# Tuning an antibody Fv against an NADPH-dependent FMN reductase-like protein

The target was an NADPH-dependent FMN reductase-like domain-containing protein from Desulfobulbaceae bacterium A2.

Target sequence: MTVLALSGSPRRNGNSETLLQRALDELASLGKQSRVIRLNELAIRPCQGCGGCDKTGLCVIDDDMQEIYRAIDAADQLLLVSPIYFYGLTAQAKTAVDRSQAPWSRRYALRQPPPHPRGNERLAYLLSIGATRGEKLFDGALLSARYAFDAMGFSWGGALLLRNLDERGAAASNPEALEQAAALGRCIAAGTPLPSTERAAAAVGTSS

Starting Fv, with heavy (HC) and light (LC) chains each numbered sequentially: VH: EVQLVESGGGLIQPGGSLRLSCAASGLDVEHRFLSWVRQAPGKGLEWVSVIIYGDLTFYADSVKGRFTISRDNSKNTLYLQMNSLRAEDTAVYYCARFRYRENSWGQGTLVTVSS VL: DIQMTQSPSSLSASVGDRVTITCQASQDIGSDLNWYQQKPGKAPKLLIYDASSLRTGVPSRFSGSGSGTDFTFTISSLQPEDIATYYCQQMFHIPRTFGQGTRLEIK

Here is the predicted structure of the unmutated complex.
């Protein structure tokens, strides 16, 4: 089992990547393999709305997103990591998410078979952090992630959503946040939906 | 560093066939976008063909049905099979990659189609 | 297919002159346009991508502008080594069509 982690952090070793590393350490302790792609280190163009994927389900832009499409199609599970910027995913993460138009066309417009042996049963998870306590802080990120994961051929595995992580090093100094990241790692290793934080957010999602 | 080296050009009579090769280094050809572009003597650049992810292929109308782009991943080599050659196919043929922010070009191989 | 119409087809200018070349797409291509320099006997060299972004190592006298259907390539002060043919290429659709080229000469 190979887990693909996409990091949308604009910085290395920020709070979101600290939590990502804790989850990956837990995965590794359980004998699971992972691959990390840092979106900020890539040259990915936004979707241009060109329609080039309409008849093939394949994007015609030859950039670093092509490696991400291959990695997504090969992965057994997906983890998207992003701090909240302006009530949504970071620009880096959203740029990649918007390129879901091609896999959406493959799955829904062309109705092609899934590219992975496990079909659409693979789970995808969101790990997101915010600096504040606002009730709606994660609504935009949740919607973007859920629909992108669905387009890419995943079922929803849940989200770990952590508030009040503003200062540098805040995650590393927060034992509860680190334990929740480890618990996320255990859920991913088991191939099971995250049982707590997303279930609360999913109940809130019925009101969205 | 990506390097592309074409070979297989030469003199051929109309109606003949020729296969061009493009050996790649610094890039695995598997699943990557790779193109052929040609330039007739004294003329402009003409896009000819591309192979993209999933071995999907596209061709200019002027060559469709006569030319076939392909690759051999074990040899890390792109090919252009040219059949039913015509005098207007006379050109320098470039292997190229049009990647965002950068691209790569070979030095070209000359194909001359003449009686 | 997207047609790329480049103007002028040739031009002559003096060293130090400002040179302007235009490229028009048959449909909106956003900013998906490359500019190339080709010297005789050589492969084309990418100068500008994404309509206006200068490739690393390209002199600052070269620039590009435009979006949508109308694009401009400029040499702010022509140098002797800039003698070449210049091409635009759209990157929005496959096929990746080129303009007809502009042959630049020194008076």
């Amino acid at each position: 089992m190979t887990v693909l982690a996409l990091s949308g952090s604009p910085r290395r070793n920020g709070n979101s990547e600290t939590l990502l590393q804790r989850a990956l350490d837990e995965l590794a302790s359980l004998g699971k393999q992972s691959r990390v792609i840092r979106l900020n280190e890539l040259a990915i163009r936004p979707c241009q709305g060109c329609g080039g994927c309409d008849k093939t389900g394949l994007c015609v832009i030859d950039d670093d997103m092509q490696e991400i499409y291959r990695a997504i199609d090969a992965a057994d599970q997906l983890l998207l990591v992003s701090p909240i910027y302006f009530y949504g995913l970071t620009a880096q993460a959203k740029t990649a998410v918007d390129r879901s138009q091609a896999p959406w066309s493959r799955r829904y417009a062309l109705r092609q078979p899934p590219p992975h042996p496990r079909g659409n049963e693979r789970l995808a998870y969101l790990l997101s952090i915010g600096a504040t306590r606002g009730e709606k802080l994660f609504d935009g990120a949740l919607l973007s992630a859920r629909y992108a994961f669905d387009a890419m051929g995943f079922s929803w595995g849940g989200a770990l959503l952590l508030r009040n992580l503003d200062e540098r090093g805040a995650a590393a100094s927060n034992p509860e946040a680190l334990e929740q990241a480890a618990a996320l790692g255990r859920c991913i290793a088991a191939g099971t939906p995250l049982p707590s934080t997303e279930r609360a957010a999913a109940a809130v999602g019925t009101s969205s | 560093e990506v390097q592309l080296v074409e070979s297989g050009g030469g003199l051929i009579q109309p109606g003949g066939s020729l296969r061009l090769s493009c050996a790649a280094s610094g890039l695995d050809v598997e699943h990557r976008f790779l193109s052929w572009v040609r330039q007739a003597p004294g003329k402009g650049l003409e896009w000819v063909s591309v192979i993209i992810y999933g071995d999907l292929t596209f061709y200019a109308d002027s060559v469709k049905g006569r030319f076939t782009i392909s690759r051999d991943n074990s040899k890390n080599t792109l090919y252009l099979q040219m059949n039913s050659l015509r005098a207007e196919d006379t050109a320098v043929y470039y292997c190229a990659r049009f990647r965002y922010r950068e691209n790569s070009w070979g030095q070209g191989t000359l194909v001359t189609v003449s009686s | 297919d997207i047609q790329m119409t480049q103007s002028p087809s040739s031009l002559s200018a003096s060293v130090g002159d400002r040179v302007t070349i235009t490229c028009q797409a048959s449909q909106d291509i956003g900013s998906d346009l490359n500019w190339y320099q080709q010297k005789p006997g050589k492969a084309p060299k990418l100068l500008i991508y994404d309509a206006s972004s200068l490739r690393t190592g390209v002199p600052s006298r070269f620039s590009g502008s435009g979006s949508g259907t109308d694009f401009t390539f400029t040499i702010s002060s022509l140098q002797p080594e800039d003698i070449a043919t210049y091409y635009c290429q759209q990157m929005f659709h496959i096929p990746r069509t080129f303009g007809q080229g502009t042959r630049l000469e020194i008076k």

All structures and binding effects here are model predictions, and experiments might show otherwise.

## Design 1: HC F33I

HC F33I caused a large decrease in predicted affinity, so the starting Fv remained the parent sequence. In CDR-H1, HC Phe33 had rested against target Val60, Ile61, Asp62 and Gln66. The mutant could not be placed reliably, perhaps because branched isoleucine covered that surface less well than a flat ring.

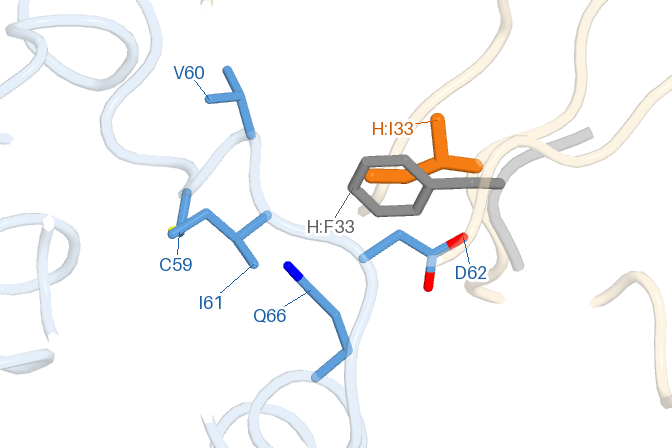
HC F33I near target Val60, Ile61, Asp62 and Gln66, with the old side chain gray, the new one orange and target residues blue. The close-ups each come from a single predicted structure, whose polar contacts are dashed; a bond that most other predictions lack is treated as absent in the text.

## Design 2: HC F33Y, Y53W and F98L

With HC F33Y, Y53W and F98L, the Fv was far less likely to bind, by the model. In CDR-H2, HC Tyr53 had contacted target Leu58 and Arg70 and hydrogen-bonded to Asp73, while HC Phe98 only grazed target Asp62. The enlarged rings may have crowded the site, but no dependable complex emerged to show it.

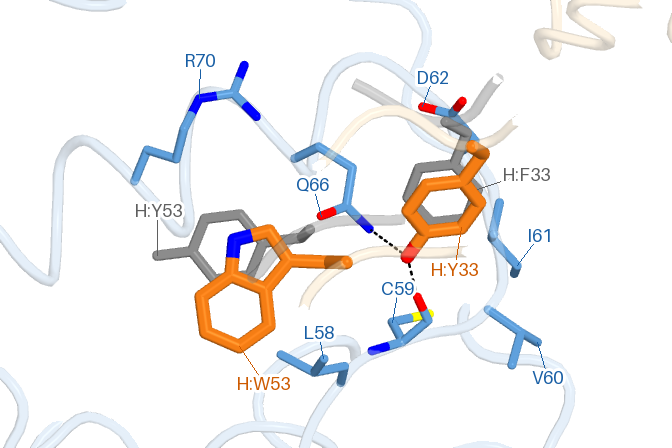
HC F33Y and Y53W beside target Leu58, Val60, Gln66 and Arg70.

## Design 3: HC Y100R

Predicted affinity fell sharply with HC Y100R. In CDR-H3, HC Tyr100 had lain against target Ala43, Arg45 and Asp63, with a backbone-to-backbone hydrogen bond to Asp62. The mutant's placement was uncertain, but arginine plausibly sacrificed ring packing and brought positive charge too near target Arg45.

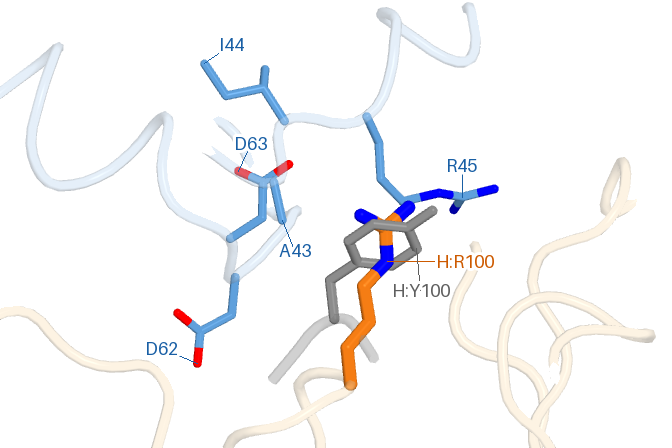
HC Y100R, overlaid on the parent's pose, near target Ala43, Arg45 and Asp63.

## Design 4: HC Y53F, HC R99G and LC D50Q

Combining HC Y53F, HC R99G and LC D50Q greatly decreased predicted affinity and left the binding geometry unresolved. The mutations removed groups that had linked HC Tyr53 to target Asp73, HC Arg99 to target Asp62 and Asp64, and LC Asp50 to target Arg45. Their individual costs could not be separated.

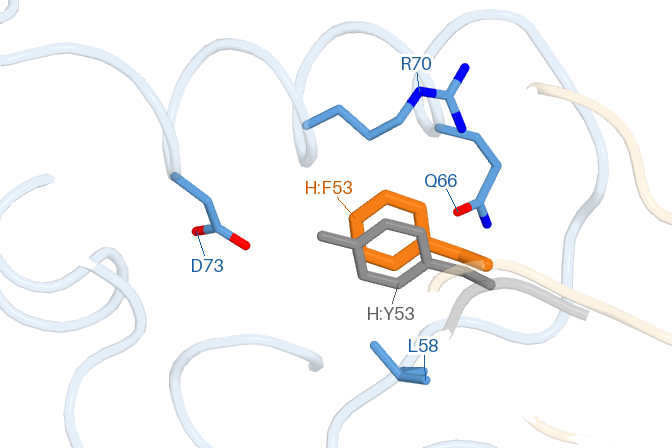
HC Y53F among target Leu58, Gln66, Arg70 and Asp73.

## Design 5: LC D32E

LC D32E left predicted affinity about unchanged and was not kept. The longer CDR-L1 acid preserved the salt bridge to target Arg45 and also reached Gln48, while HC Ile52 gained contact with target Leu58. These additions brought no evident benefit.

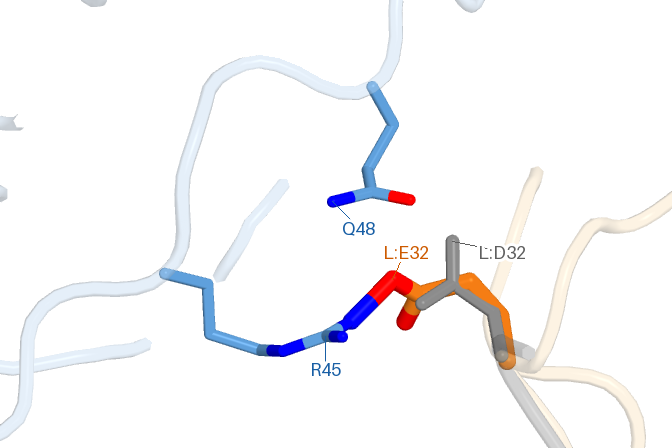
LC D32E beside target Arg45 and Gln48.

## Design 6: HC F98L, LC D32Y and LC I94D

The model judged the Fv with HC F98L, LC D32Y and LC I94D much less likely to bind, and found no convincing pose. Tyrosine put a bulky ring where LC Asp32 had paired with target Arg45, and aspartate put charge where LC Ile94 had met hydrophobic target Val60. Either could have hurt, as could the HC mutation.

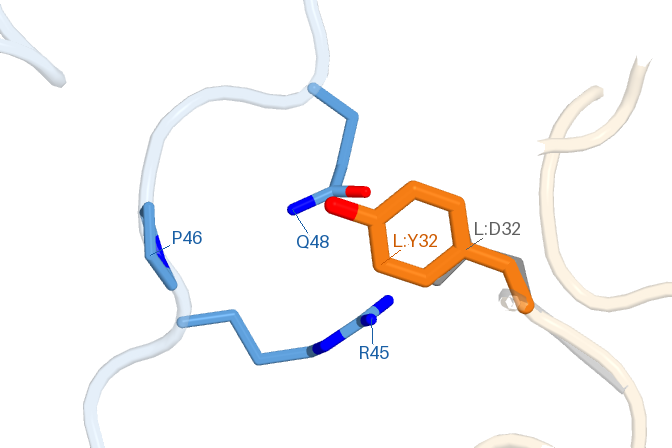
LC D32Y, overlaid on the parent's pose, near target Arg45, Pro46 and Gln48.

## Design 7: HC R99H

HC R99H lowered predicted affinity substantially. Histidine still touched target Asp62 and Asp63, but arginine's salt bridges to Asp62 and Asp64 gave way to a hydrogen bond with Asp64. Being both shorter and mostly uncharged, histidine probably engaged this acidic stretch poorly.

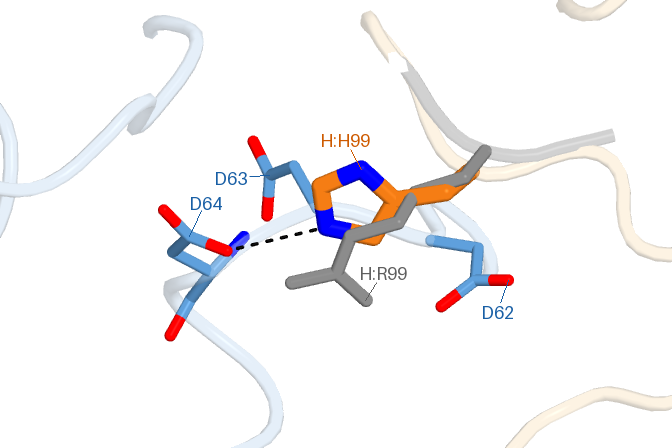
HC R99H facing target Asp62, Asp63 and Asp64.

## Design 8: HC F33M, HC Y53V and LC R96K

Predicted affinity decreased with HC F33M, HC Y53V and LC R96K. HC Met33 retained phenylalanine's partners, and LC Lys96 preserved arginine's hydrogen bond to the target Val60 backbone. HC Val53 kept target Leu58 but lost Arg70 and Asp73, and HC Arg99 lost its bridge to target Asp62. Those losses may have explained the decline.

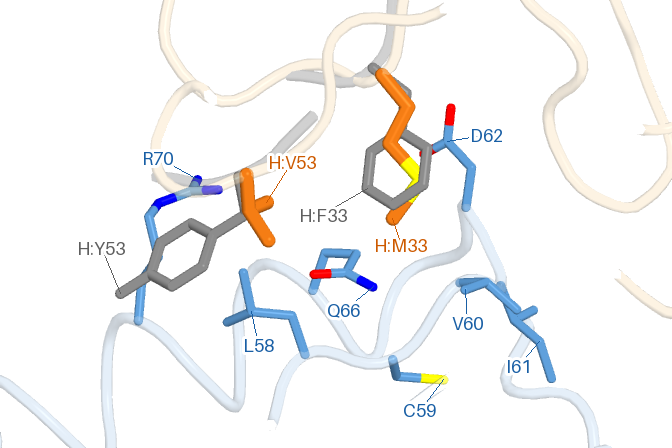
HC F33M and Y53V near target Leu58, Val60, Gln66 and Arg70.

## Design 9: HC R32N, HC Y100Q and LC R96A

Together, HC R32N, HC Y100Q and LC R96A made binding far less likely, by the model, and no reliable arrangement was found. Removing HC Arg32 could have eased repulsion from target Arg70. Any relief was apparently outweighed by losing the HC Tyr100 ring, the LC Arg96 bond to target Val60, or both.

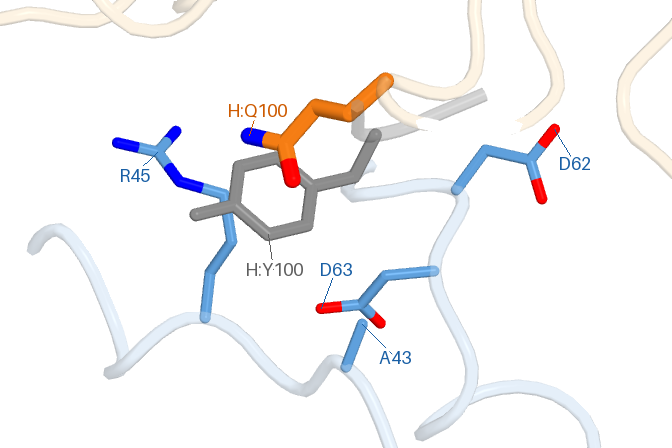
HC Y100Q, overlaid on the parent's pose, near target Ala43, Arg45 and Asp63.

## Design 10: HC R32T, R99Y and Y100W

HC R32T, R99Y and Y100W held predicted affinity roughly level, and the parent stayed. HC Trp100 kept tyrosine's contacts and added target Ile44. HC Tyr99 traded salt bridges for hydrogen bonds to target Asp64 and the Asp63 and Asp64 backbone. HC Thr32 removed the charge near target Arg70, while HC Tyr53 lost its bond to target Asp73. Gains and losses may have cancelled, but charge at HC 99 was dispensable in this combination.

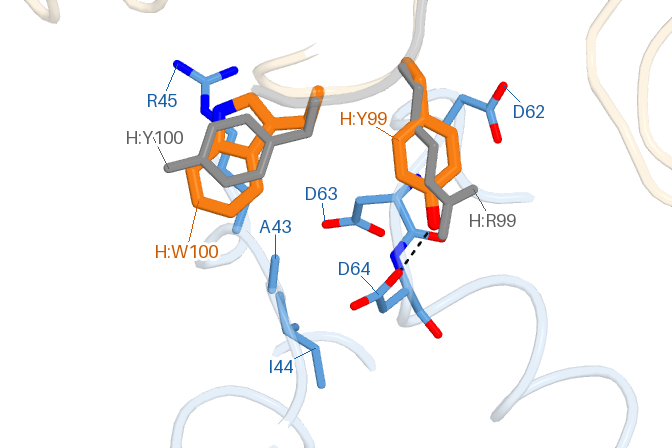
HC Y100W and R99Y along target Ala43 to Arg45 and Asp62 to Asp64.

## Design 11: LC I94F

LC I94F increased predicted affinity, and this design became the parent sequence. Both old and new CDR-L3 side chains contacted target Val60, so no new partner explained the gain. The broader ring may simply have buried the valine more completely.

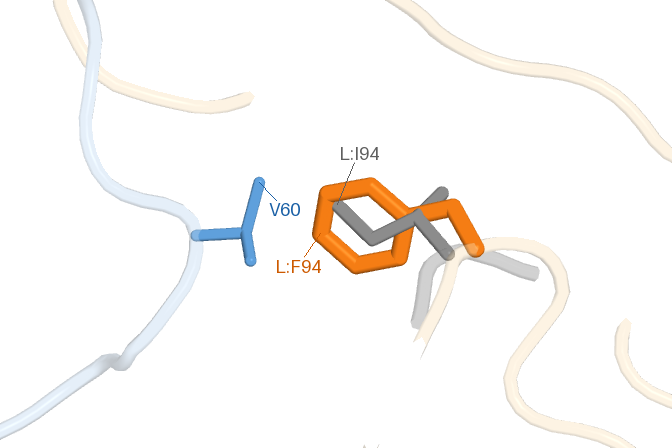
LC I94F against target Val60.

## Design 12: LC D50Y

LC D50Y decreased predicted affinity relative to the new parent. The CDR-L2 tyrosine leaned against target Arg45 where aspartate had formed a salt bridge, and LC Ser31 lost its hydrogen bond to the same arginine. Ring contact seemed a poor substitute for this polar network.

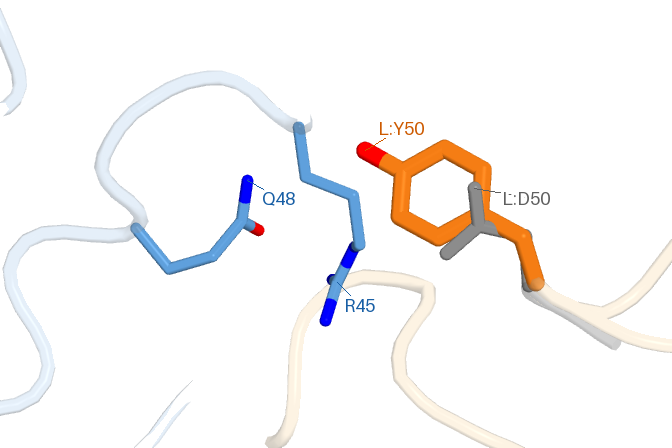
LC D50Y near target Arg45 and Gln48.

## Design 13: HC Y53L, LC S31D and LC H93N

With HC Y53L, LC S31D and LC H93N, binding was less likely, by the model. HC Leu53 kept target Leu58, tyrosine's only partner in the current parent, and LC Asp31 turned a hydrogen bond with target Arg45 into a salt bridge. However, LC Asn93 lost histidine's bond to the target Cys50 backbone. HC Arg32 also lost contact with target Arg70, and HC Arg99 lost its Asp62 bridge and Asp63 contact. No single cause was isolated.

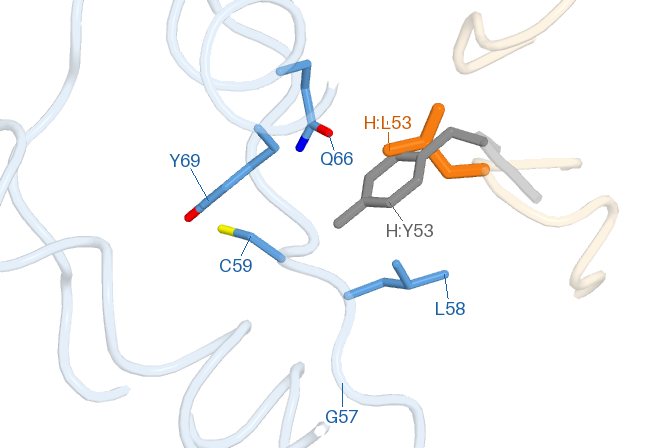
HC Y53L near target Leu58, Gln66 and Tyr69.

## Design 14: HC Y53N, HC R99Y and LC F92G

A large drop in predicted affinity followed HC Y53N, HC R99Y and LC F92G. HC Asn53 exchanged target Leu58 for a hydrogen bond to Gln66, and HC Leu56 also left Leu58. LC Gly92 gave up the ring contact with target Cys50, while HC Tyr99 replaced salt bridges with a hydrogen bond to target Asp64. Since design 10 had tolerated R99Y, lost hydrophobic packing was a plausible contributor.

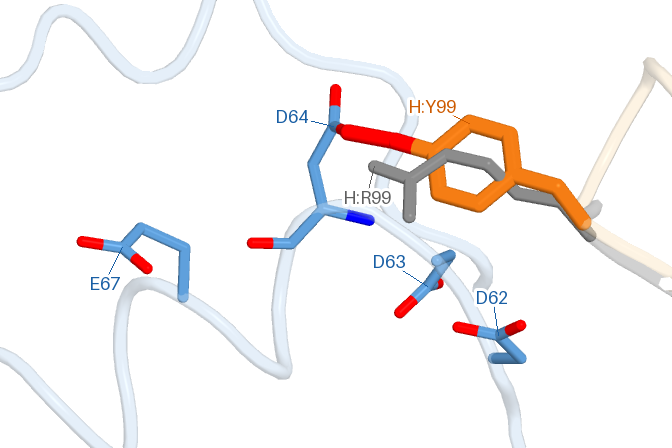
HC R99Y beside target Asp62, Asp63 and Asp64.

## Design 15: HC Y53L, HC G54Y and LC D32S

HC Y53L, HC G54Y and LC D32S increased predicted affinity, and all were carried into the parent sequence. Where glycine had made no lasting contact, HC Tyr54 covered target Leu58 and hydrogen-bonded to Asp73. HC Leu53 shifted to target Arg70, which HC Arg32 stopped touching. LC Ser32 held target Arg45 by a hydrogen bond instead of a salt bridge, and HC Arg99 retained only target Asp64. The new tyrosine may have driven the gain, but was never tested alone.

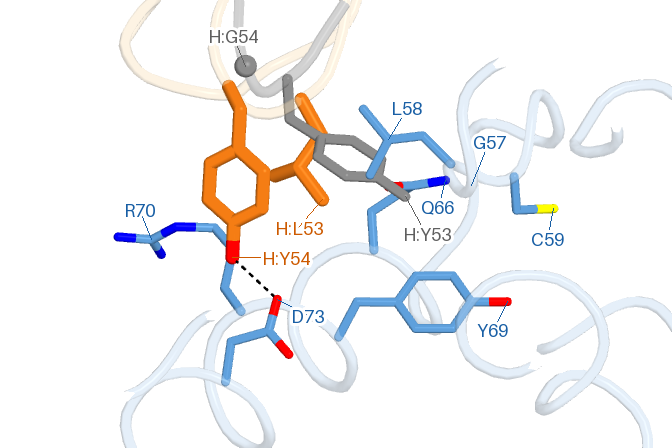
HC Y53L and G54Y near target Leu58, Arg70 and Asp73.

## Design 16: HC F33I, HC R99Y and LC D50E

The Fv carrying HC F33I, HC R99Y and LC D50E was less likely to bind than its parent, by the model. HC Ile33 lost target Val60 and Ile61, consistent with design 1. HC Tyr99 touched target Asp62 and Asp63 but reduced the Asp64 bridge to a hydrogen bond. LC Glu50 still paired with target Arg45, yet LC Ser31 and Ser32 both let go of it, possibly because the longer acid repositioned the arginine.

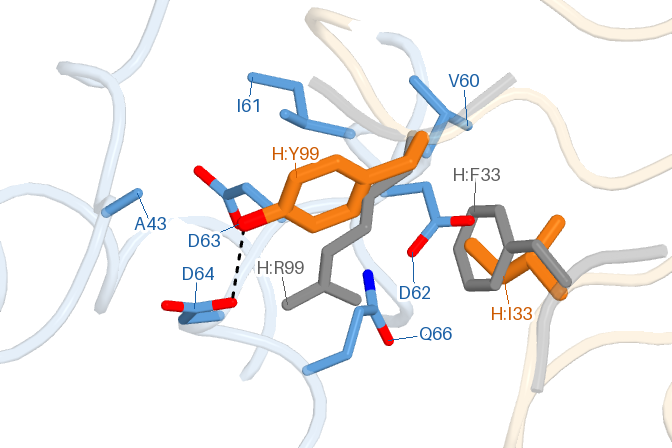
HC F33I and R99Y along target Val60 to Asp64 and Gln66.

## Design 17: HC D28N, L53Q and R99K

Predicted affinity barely moved with HC D28N, L53Q and R99K, so none was retained. HC 28 made no persistent contact either way, and HC Lys99 preserved the bridge to target Asp64 while touching Asp62. HC Gln53 exchanged target Arg70 for Leu58 and hydrogen bonds to Gln66 and the Cys59 backbone, perhaps offset by HC Leu56 losing target Leu58.

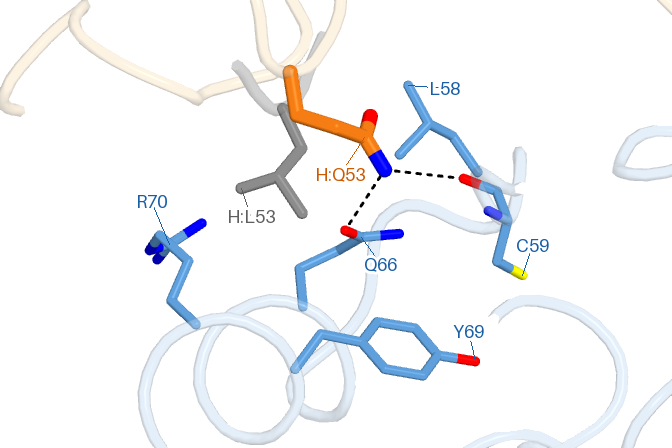
HC L53Q among target Leu58, Cys59, Gln66 and Arg70.

## What the predictions favored

Design 15 was the best overall, carrying HC Y53L, HC G54Y, LC D32S and LC I94F. Its modelled interface was confident, and its predicted affinity was far above the starting Fv's.

Final sequence: VH: EVQLVESGGGLIQPGGSLRLSCAASGLDVEHRFLSWVRQAPGKGLEWVSVIILYDLTFYADSVKGRFTISRDNSKNTLYLQMNSLRAEDTAVYYCARFRYRENSWGQGTLVTVSS VL: DIQMTQSPSSLSASVGDRVTITCQASQDIGSSLNWYQQKPGKAPKLLIYDASSLRTGVPSRFSGSGSGTDFTFTISSLQPEDIATYYCQQMFHFPRTFGQGTRLEIK

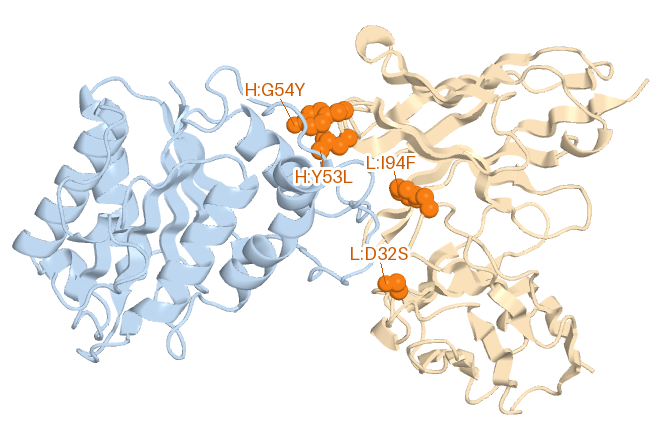
The final complex, with the target pale blue, the binder pale orange and side chains that differ from the start as orange spheres.

The predictions favored aromatic cover for the target loop around Val60, supplied by HC Phe33 and LC Phe94. Nearby, LC Arg96 and His93 bonded to the target backbone at Val60 and Cys50, and LC Phe92 covered Cys50. Toward the target helix, the preferred design had HC Tyr54 spanning Leu58 and Asp73, with HC Leu56 also on Leu58. HC 53 then accepted leucine or glutamine.

The target's acidic stretch was met by HC Arg97 at Asp62 and a long cation at HC 99 for Asp64, either arginine or, in one combination, lysine. Tyrosine there held up only alongside R32T and Y100W. HC 100 appeared to need an aromatic ring. Target Arg45 favored LC Asp50 supported by small polar groups, with no need for an acid at LC 32.

The predictions argued against isoleucine at HC 33, histidine at HC 99, arginine at HC 100 and tyrosine at LC 50. Combinations that stripped hydrophobic side chains from LC 92 or 94 also fared poorly, though those mutations were never isolated.